Student: What is the target, and where does the binder sit?

Tutor: It is an ABM domain-containing protein. A helical minibinder of 86 residues covers a site made of helices, a strand and nearby loops. All structures and effects of sequence changes here are inferred from computed predictions, with nothing measured.

Student: Here is the target: MSNTRVRVVARVVALPDQVEEVKTILLGLIEPTRQEDGCIVYELLQNQKDPSDFTFVEEWESQELLNTHLATPHLTKAASQLQGLITAEPDIRVYQLLR

And the starting binder, our first parent: SAVEEFEEGELFYQEMLRRYLEEGEPEDIAEPYYWFLFSDLDPEEKEEVRRRKREAVERGASPEEVFREAARKLLEVYRRREEEAQ

The predicted pose of the binder on its target:
């Protein structure tokens, strides 16, 4: 019985005057998330041409372990803190690696 | 299989939103599940949810009520998809 690894790309766009606050919140997720069971990759990127535009690139051992991540206090706290600081809902997509 | 795991995740997210709406689970716990489900909608479905949010704002709804309305509409869309798939 094998679990298929999942890749996640999640885009979060800060309001123009909230870039530093959003960056701080998102950076705070890095170390706690990397300590979770099943976290293989968890990286935060900032668009070089648009500082408000952040992207997480993630890899998890399974969908079940990704589901566990979504229930962690550090993620749910960050979700609450982001209220009113971002332009729209985060765009989160789950991928299967093809190659 | 990757298809089965995506389907299990989607059903899990819907259950978490249901608990928020019907069983009093906190909004901050529900919100990441809402993001995943919303992201997977097609453009017309996203507009349905956004319209429900705009209507709530126009009525003077609180931010919590606006999110509840969005979550309700989101679950309606997924239930409609399931009915059409049967």
């Amino acid at each position: 019985m094998s679990n298929t690894r999942v890749r996640v790309v999640a885009r979060v766009v800060a309001l123009p005057d909230q870039v530093e606050e959003v960056k701080t919140i998102l950076l705070g997720l890095i170390e706690p998330t990397r300590q979770e069971d099943g976290c293989i990759v968890y990286e935060l990127l900032q668009n070089q041409k648009d500082p408000s535009d952040f992207t997480f690139v993630e890899e998890w051992e399974s969908q079940e372990l990704l589901n566990t991540h979504l229930a962690t206090p550090h993620l749910t706290k960050a979700a609450s803190q982001l209220q009113g600081l971002i332009t729209a809902e985060p765009d989160i997509r789950v991928y299967q690696l093809l190659r | 299989s990757a298809v089965e795991e995506f389907e299990e995740g989607e059903l899990f997210y819907q259950e978490m939103l249901r608990r928020y709406l019907e069983e009093g689970e906190p909004e901050d716990i529900a919100e990441p599940y809402y993001w995943f489900l919303f992201s997977d909608l097609d453009p017309e479905e996203k507009e349905e949810v956004r319209r429900r949010k705009r209507e709530a704002v126009e009525r003077g709804a609180s931010p919590e009520e606006v999110f509840r309305e969005a979550a309700r509409k989101l679950l309606e869309v997924y239930r409609r998809r399931e009915e059409e798939a049967q």

Is this binder improved by F36S?

Tutor: It appears not; predicted binding worsens. Phe36, on the binder's second helix, rests against the target's Leu66, Leu70, Ile92 and Val94. The mutant cannot be placed reliably, but serine is probably too small and polar for that hydrophobic patch.

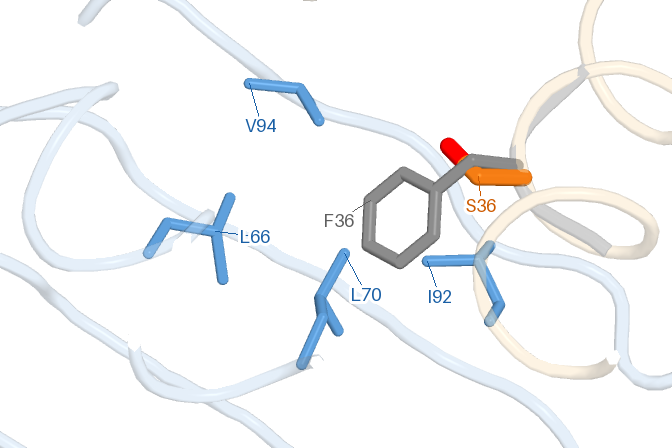
F36S overlaid on the parent's pose, with the old side chain gray, the new one orange, and target Leu66, Leu70, Ile92 and Val94 blue. Each close-up shows one of several predicted models, with close polar atoms joined by dashes; the text follows the consensus of the predictions, so the two can differ.

Student: Does W35I do anything to binding at all?

Tutor: Yes, it is predicted to weaken it. Trp35, on the same binder helix, spans target Ala79, Pro90 and Ile92. This mutant's placement is also uncertain, so I can only infer that isoleucine cannot replace the broad ring.

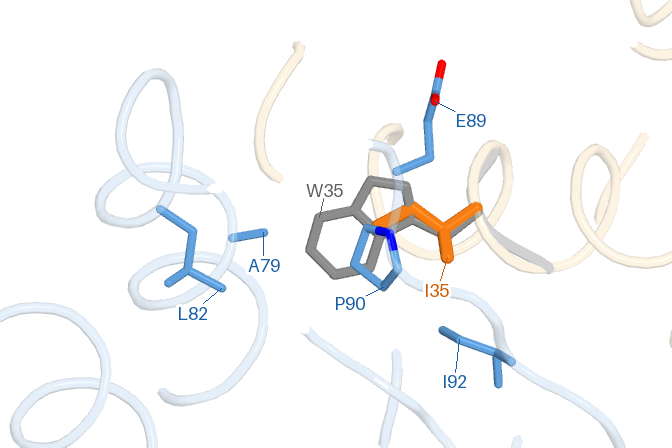
W35I overlaid on the parent's pose, near target Ala79, Pro90 and Ile92.

Student: So if I introduce D28G, does binding go down?

Tutor: No, predicted binding goes up sharply. Asp28, on the binder's second helix, only grazes target Thr76 and Ser80, and glycine grazes Ala79 too. Removing the side chain may let binder and target settle together. Elsewhere, binder Arg50 gains a salt bridge to target Glu89, and binder Lys46 no longer sits near the like charge of target Arg93. This mutant becomes the parent.

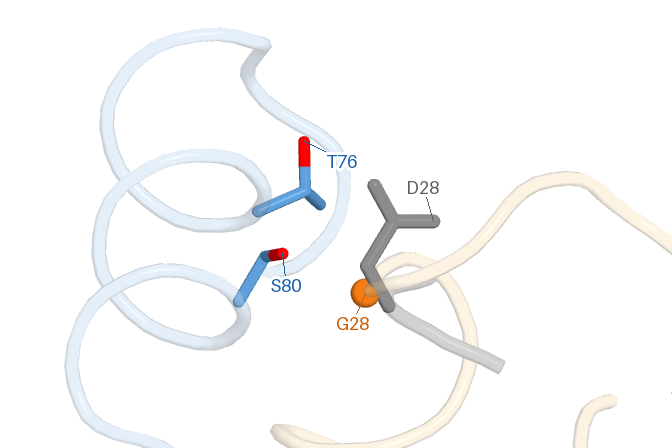
D28G beside target Thr76 and Ser80.

Student: Is binding gained or reduced with I29P?

Tutor: Reduced, in the prediction. Proline presses against target Thr76, which isoleucine only brushes, but binder Tyr13 stops resting on target Asn67. Proline restricts the backbone and lacks an amide hydrogen, so it may distort the binder's second helix.

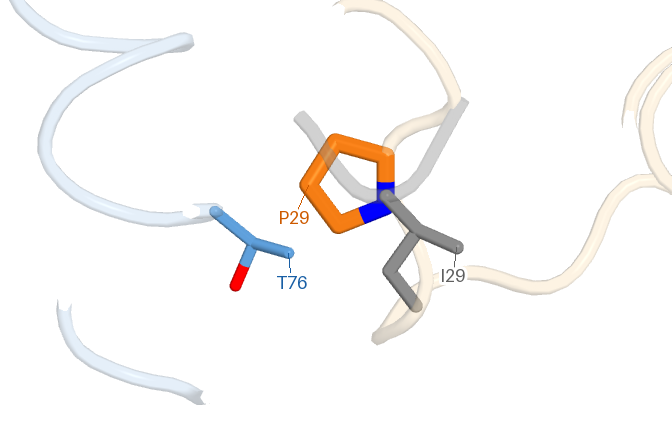
I29P beside target Thr76.

Student: Is the parent improved by F6Y?

Tutor: It appears not; predicted binding hardly changes. Either ring on the binder's first helix lies against target Val94, and the added hydroxyl brings no evident benefit. Phe6 stays.

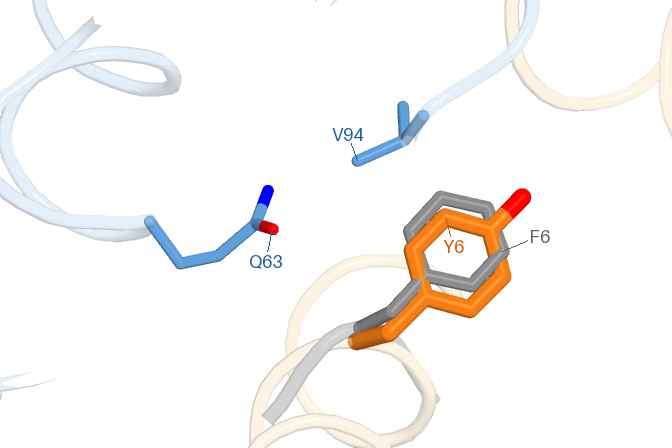
F6Y with target Gln63 and Val94.

Student: Does S39R affect binding at all?

Tutor: Yes, it is expected to weaken it greatly. Ser39, on the binder's second helix, hydrogen-bonds to the target backbone at Pro90 and Ile92. Arginine still touches Ile92 but loses those bonds, and binder Phe6 leaves target Val94. There is probably too little room for a long side chain.

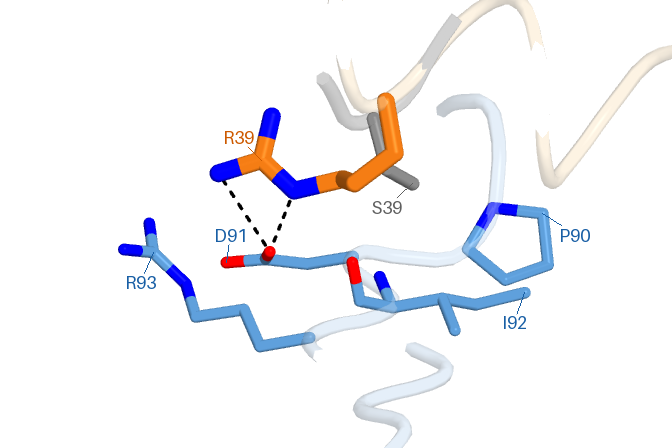
S39R against target Pro90, Asp91, Ile92 and Arg93.

Student: If I introduce F36I, does binding go down?

Tutor: Yes, predicted binding drops. Isoleucine keeps target Leu70 and Ile92 but misses Leu66 and Val94, and binder Tyr34 loses its hydrogen bond to target Glu89. Being hydrophobic seems insufficient without the ring's reach.

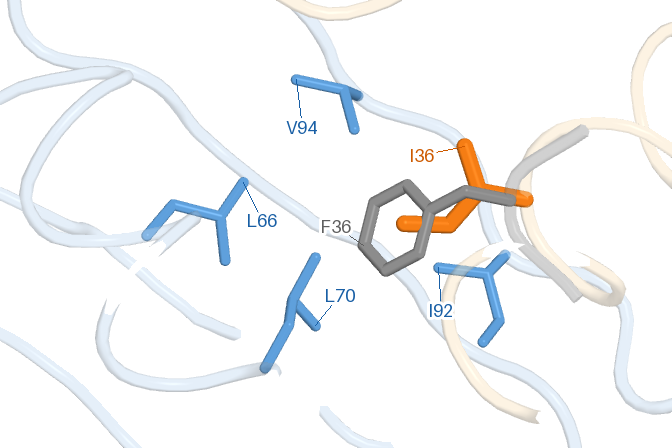
F36I among target Leu66, Leu70, Ile92 and Val94.

Student: Is binding gained or reduced with G28T?

Tutor: Greatly reduced, as modelled. Threonine leans on target Ser80, which glycine only skims, while binder Lys46 is again near target Arg93. The branched side chain may wedge binder and target apart, so a closer contact need not help.

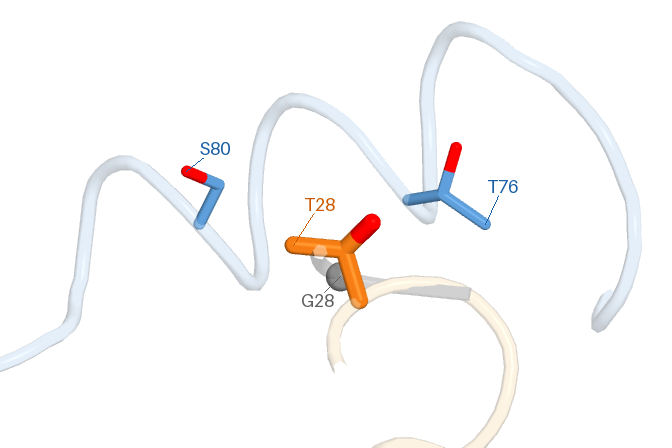
G28T beside target Thr76 and Ser80.

Student: Is the binder improved by Y13D?

Tutor: It appears not; computed binding worsens. Tyr13, on the binder's first helix, hydrogen-bonds to target Gln63 and Asn67 and lies against Asn67 and Leu70. Aspartate retains only a faint touch on Leu70, presumably being too short for either job.

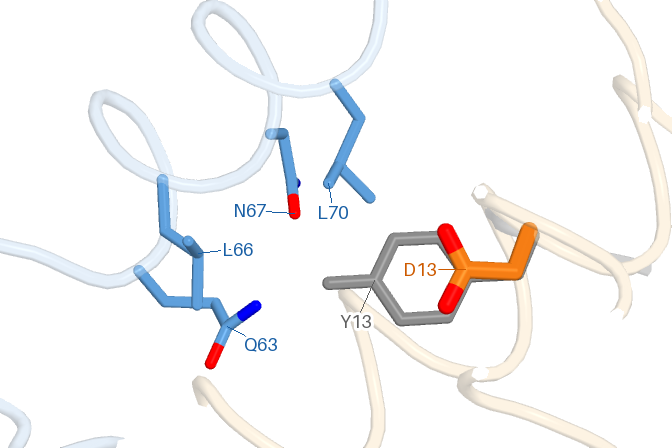
Y13D with target Gln63, Asn67 and Leu70.

Student: Does S39L do anything to binding?

Tutor: Yes, it weakens predicted binding severely. Leucine has no hydroxyl to reproduce serine's bonds to the target backbone at Pro90 and Ile92. The mutant has no dependable placement, so crowding is only an inference, though it fits the result with arginine.

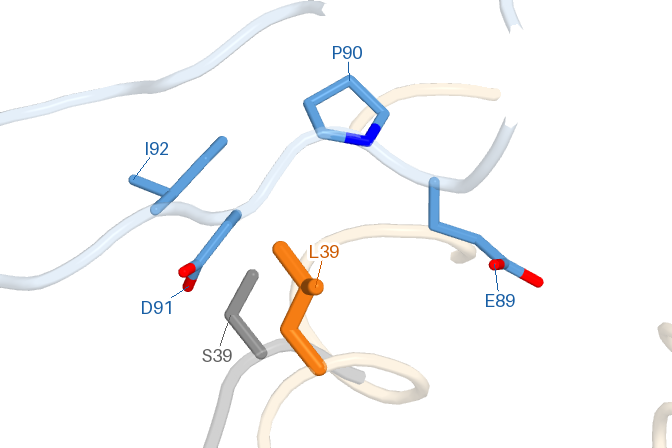
S39L overlaid on the parent's pose, near target Glu89, Pro90, Asp91 and Ile92.

Student: So with E27T, does binding go down?

Tutor: Yes, it is predicted to drop. Glu27, on the binder's second helix, just brushes target Gln83, and threonine has no consistent partner. Binder Tyr13 also stops leaning on target Asn67, but these small changes don't readily explain the loss.

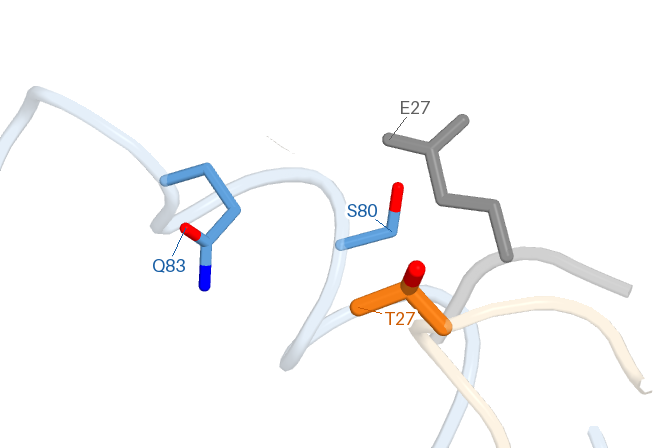
E27T near target Ser80 and Gln83.

Student: Is binding gained or reduced with F38D?

Tutor: Reduced, by the prediction. Phe38, on the binder's second helix, lies along target Glu89. The swap puts a negative charge beside that glutamate, which likely repels it, and binder Tyr34 loses its hydrogen bond there.

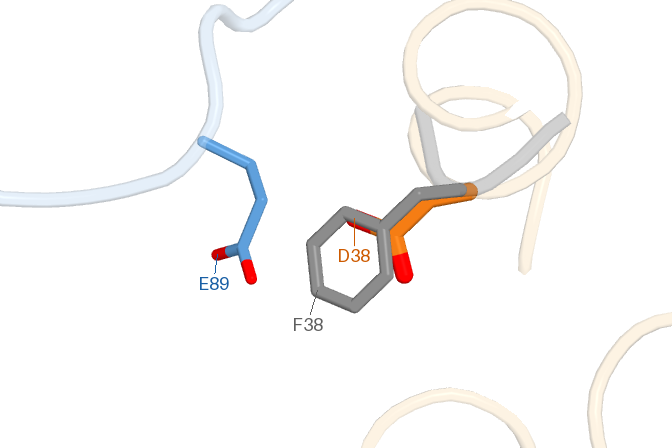
F38D beside target Glu89.

Student: Is the parent improved by E31I?

Tutor: It appears so; predicted binding strengthens. Glu31, on the binder's second helix, touches target Gln83 and hydrogen-bonds to it. Isoleucine gives up the bond but rests against both Gln83 and Ala79, while binder Trp35 trades its contact with target Ile92 for one with Glu89. Covering the nonpolar alanine with an uncharged side chain probably outweighs the lost bond. This mutant, which also carries D28G, becomes the parent.

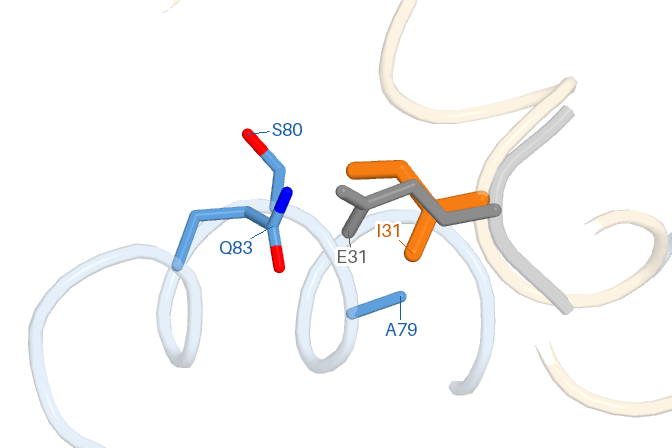
E31I with target Ala79, Ser80 and Gln83.

Student: Does S39G do anything to binding at all?

Tutor: Not really, it's predicted to be neutral. Glycine loses serine's hydrogen bonds to the target backbone and only skims Ile92, while binder Phe36 picks up target Val8. Those bonds therefore look dispensable, which suggests that arginine and leucine suffer mainly from their bulk. The parent keeps Ser39.

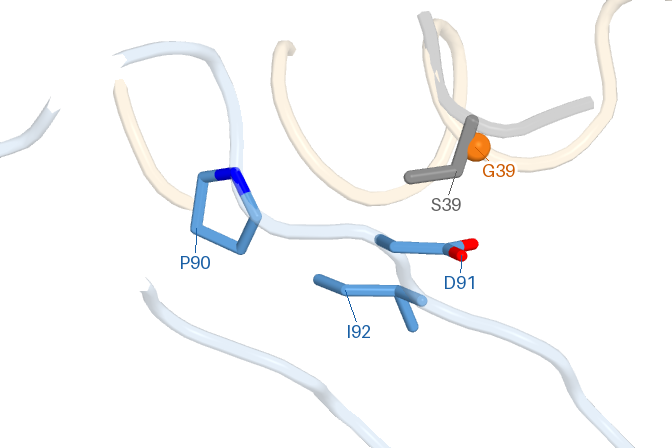
S39G beside target Pro90, Asp91 and Ile92.

Student: If I introduce W35M, does binding go down?

Tutor: Yes, computed binding drops steeply. In this parent, Trp35 stretches across target Ala79, Glu89 and Pro90, whereas methionine holds only Pro90. As with isoleucine, a smaller hydrophobic side chain seems unable to bridge the target's helix and loop.

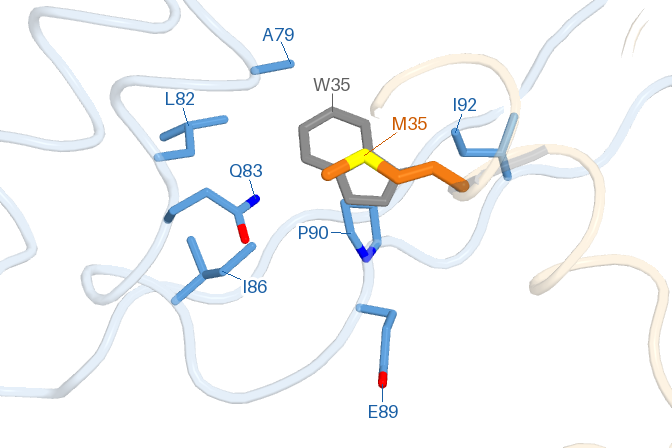
W35M among target Ala79, Leu82, Glu89, Pro90 and Ile92.

Student: Is binding gained or reduced with A2Q?

Tutor: Neither; predicted binding is about the same. Ala2, at the start of the binder's first helix, touches target Gln96. Glutamine keeps that contact, reaches target Thr4 and hydrogen-bonds to the backbone of Arg5. Perhaps pinning down a flexible side chain costs as much as these contacts return. Ala2 stays.

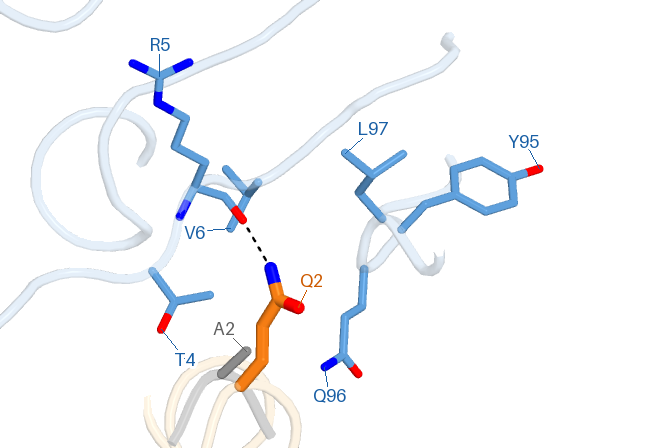
A2Q with target Thr4, Arg5 and Gln96.

Student: Is the binder improved by G28A?

Tutor: It appears not; little changes in the prediction. Like glycine, alanine only grazes target Thr76 and Ser80. Nearby, binder Ile31 adds a contact with target Ser80, and binder Trp35 one with target Leu82. A methyl group apparently fits where the larger aspartate and threonine are unfavorable. Gly28 stays.

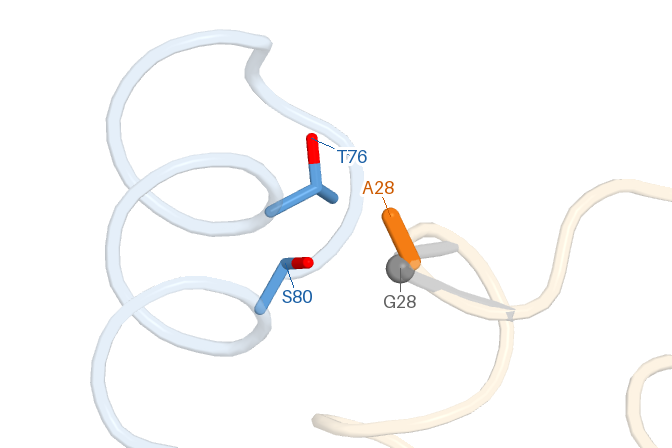
G28A beside target Thr76 and Ser80.

Student: Does I31K do anything to binding?

Tutor: Yes, it is expected to weaken it. Lysine still lies against target Ala79 and hydrogen-bonds to Gln83 instead of resting on it, while binder Trp35 regains target Ile92. Glutamate and lysine both bond to Gln83 and both trail isoleucine, so this spot seems to prefer nonpolar cover to either charge.

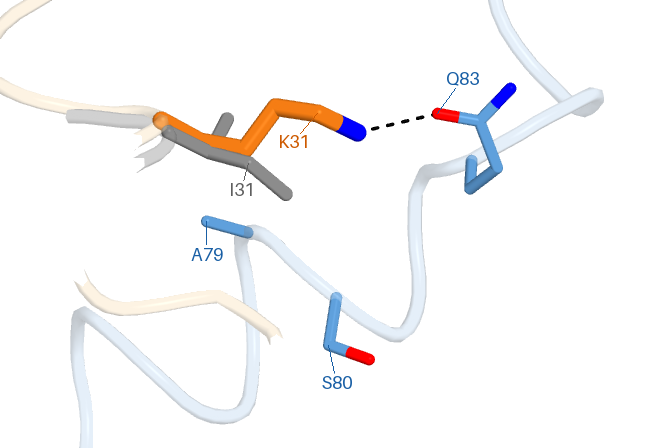
I31K with target Ala79, Ser80 and Gln83.

Student: Which design comes out best overall?

Tutor: The D28G/E31I mutant, predicted to bind far better than the start: SAVEEFEEGELFYQEMLRRYLEEGEPEGIAIPYYWFLFSDLDPEEKEEVRRRKREAVERGASPEEVFREAARKLLEVYRRREEEAQ

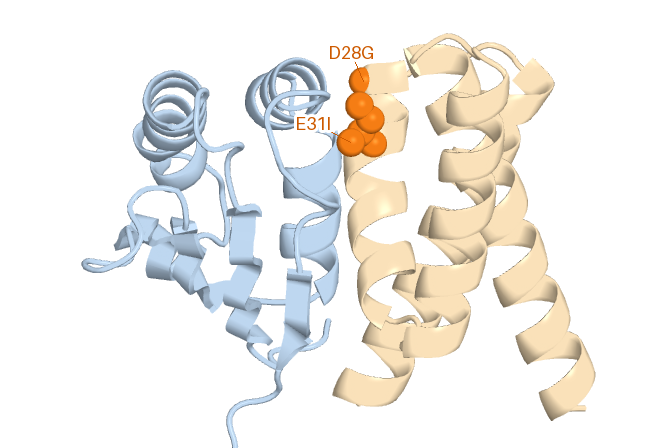
The whole D28G/E31I complex, with the target pale blue, the binder pale orange and the changed positions as orange spheres.

Student: So what does this target want from a binder?

Tutor: The predictions favor large aromatic side chains on the binder's second helix, with Trp35 reaching from target Ala79 to Pro90 and Phe36 covering target Leu66, Leu70, Ile92 and Val94. Binder Tyr13 supports them at target Gln63, Asn67 and Leu70. Binder Tyr34, Phe38, Arg50 and Lys53 surround target Glu89, and position 31 does best with nonpolar isoleucine.

They also favor small residues at two binder positions: glycine or alanine at 28, and serine or glycine at 39. They disfavor bulk at those spots, smaller replacements at 35 and 36, a charge at 31, aspartate at 13 or 38, proline at 29 and threonine at 27.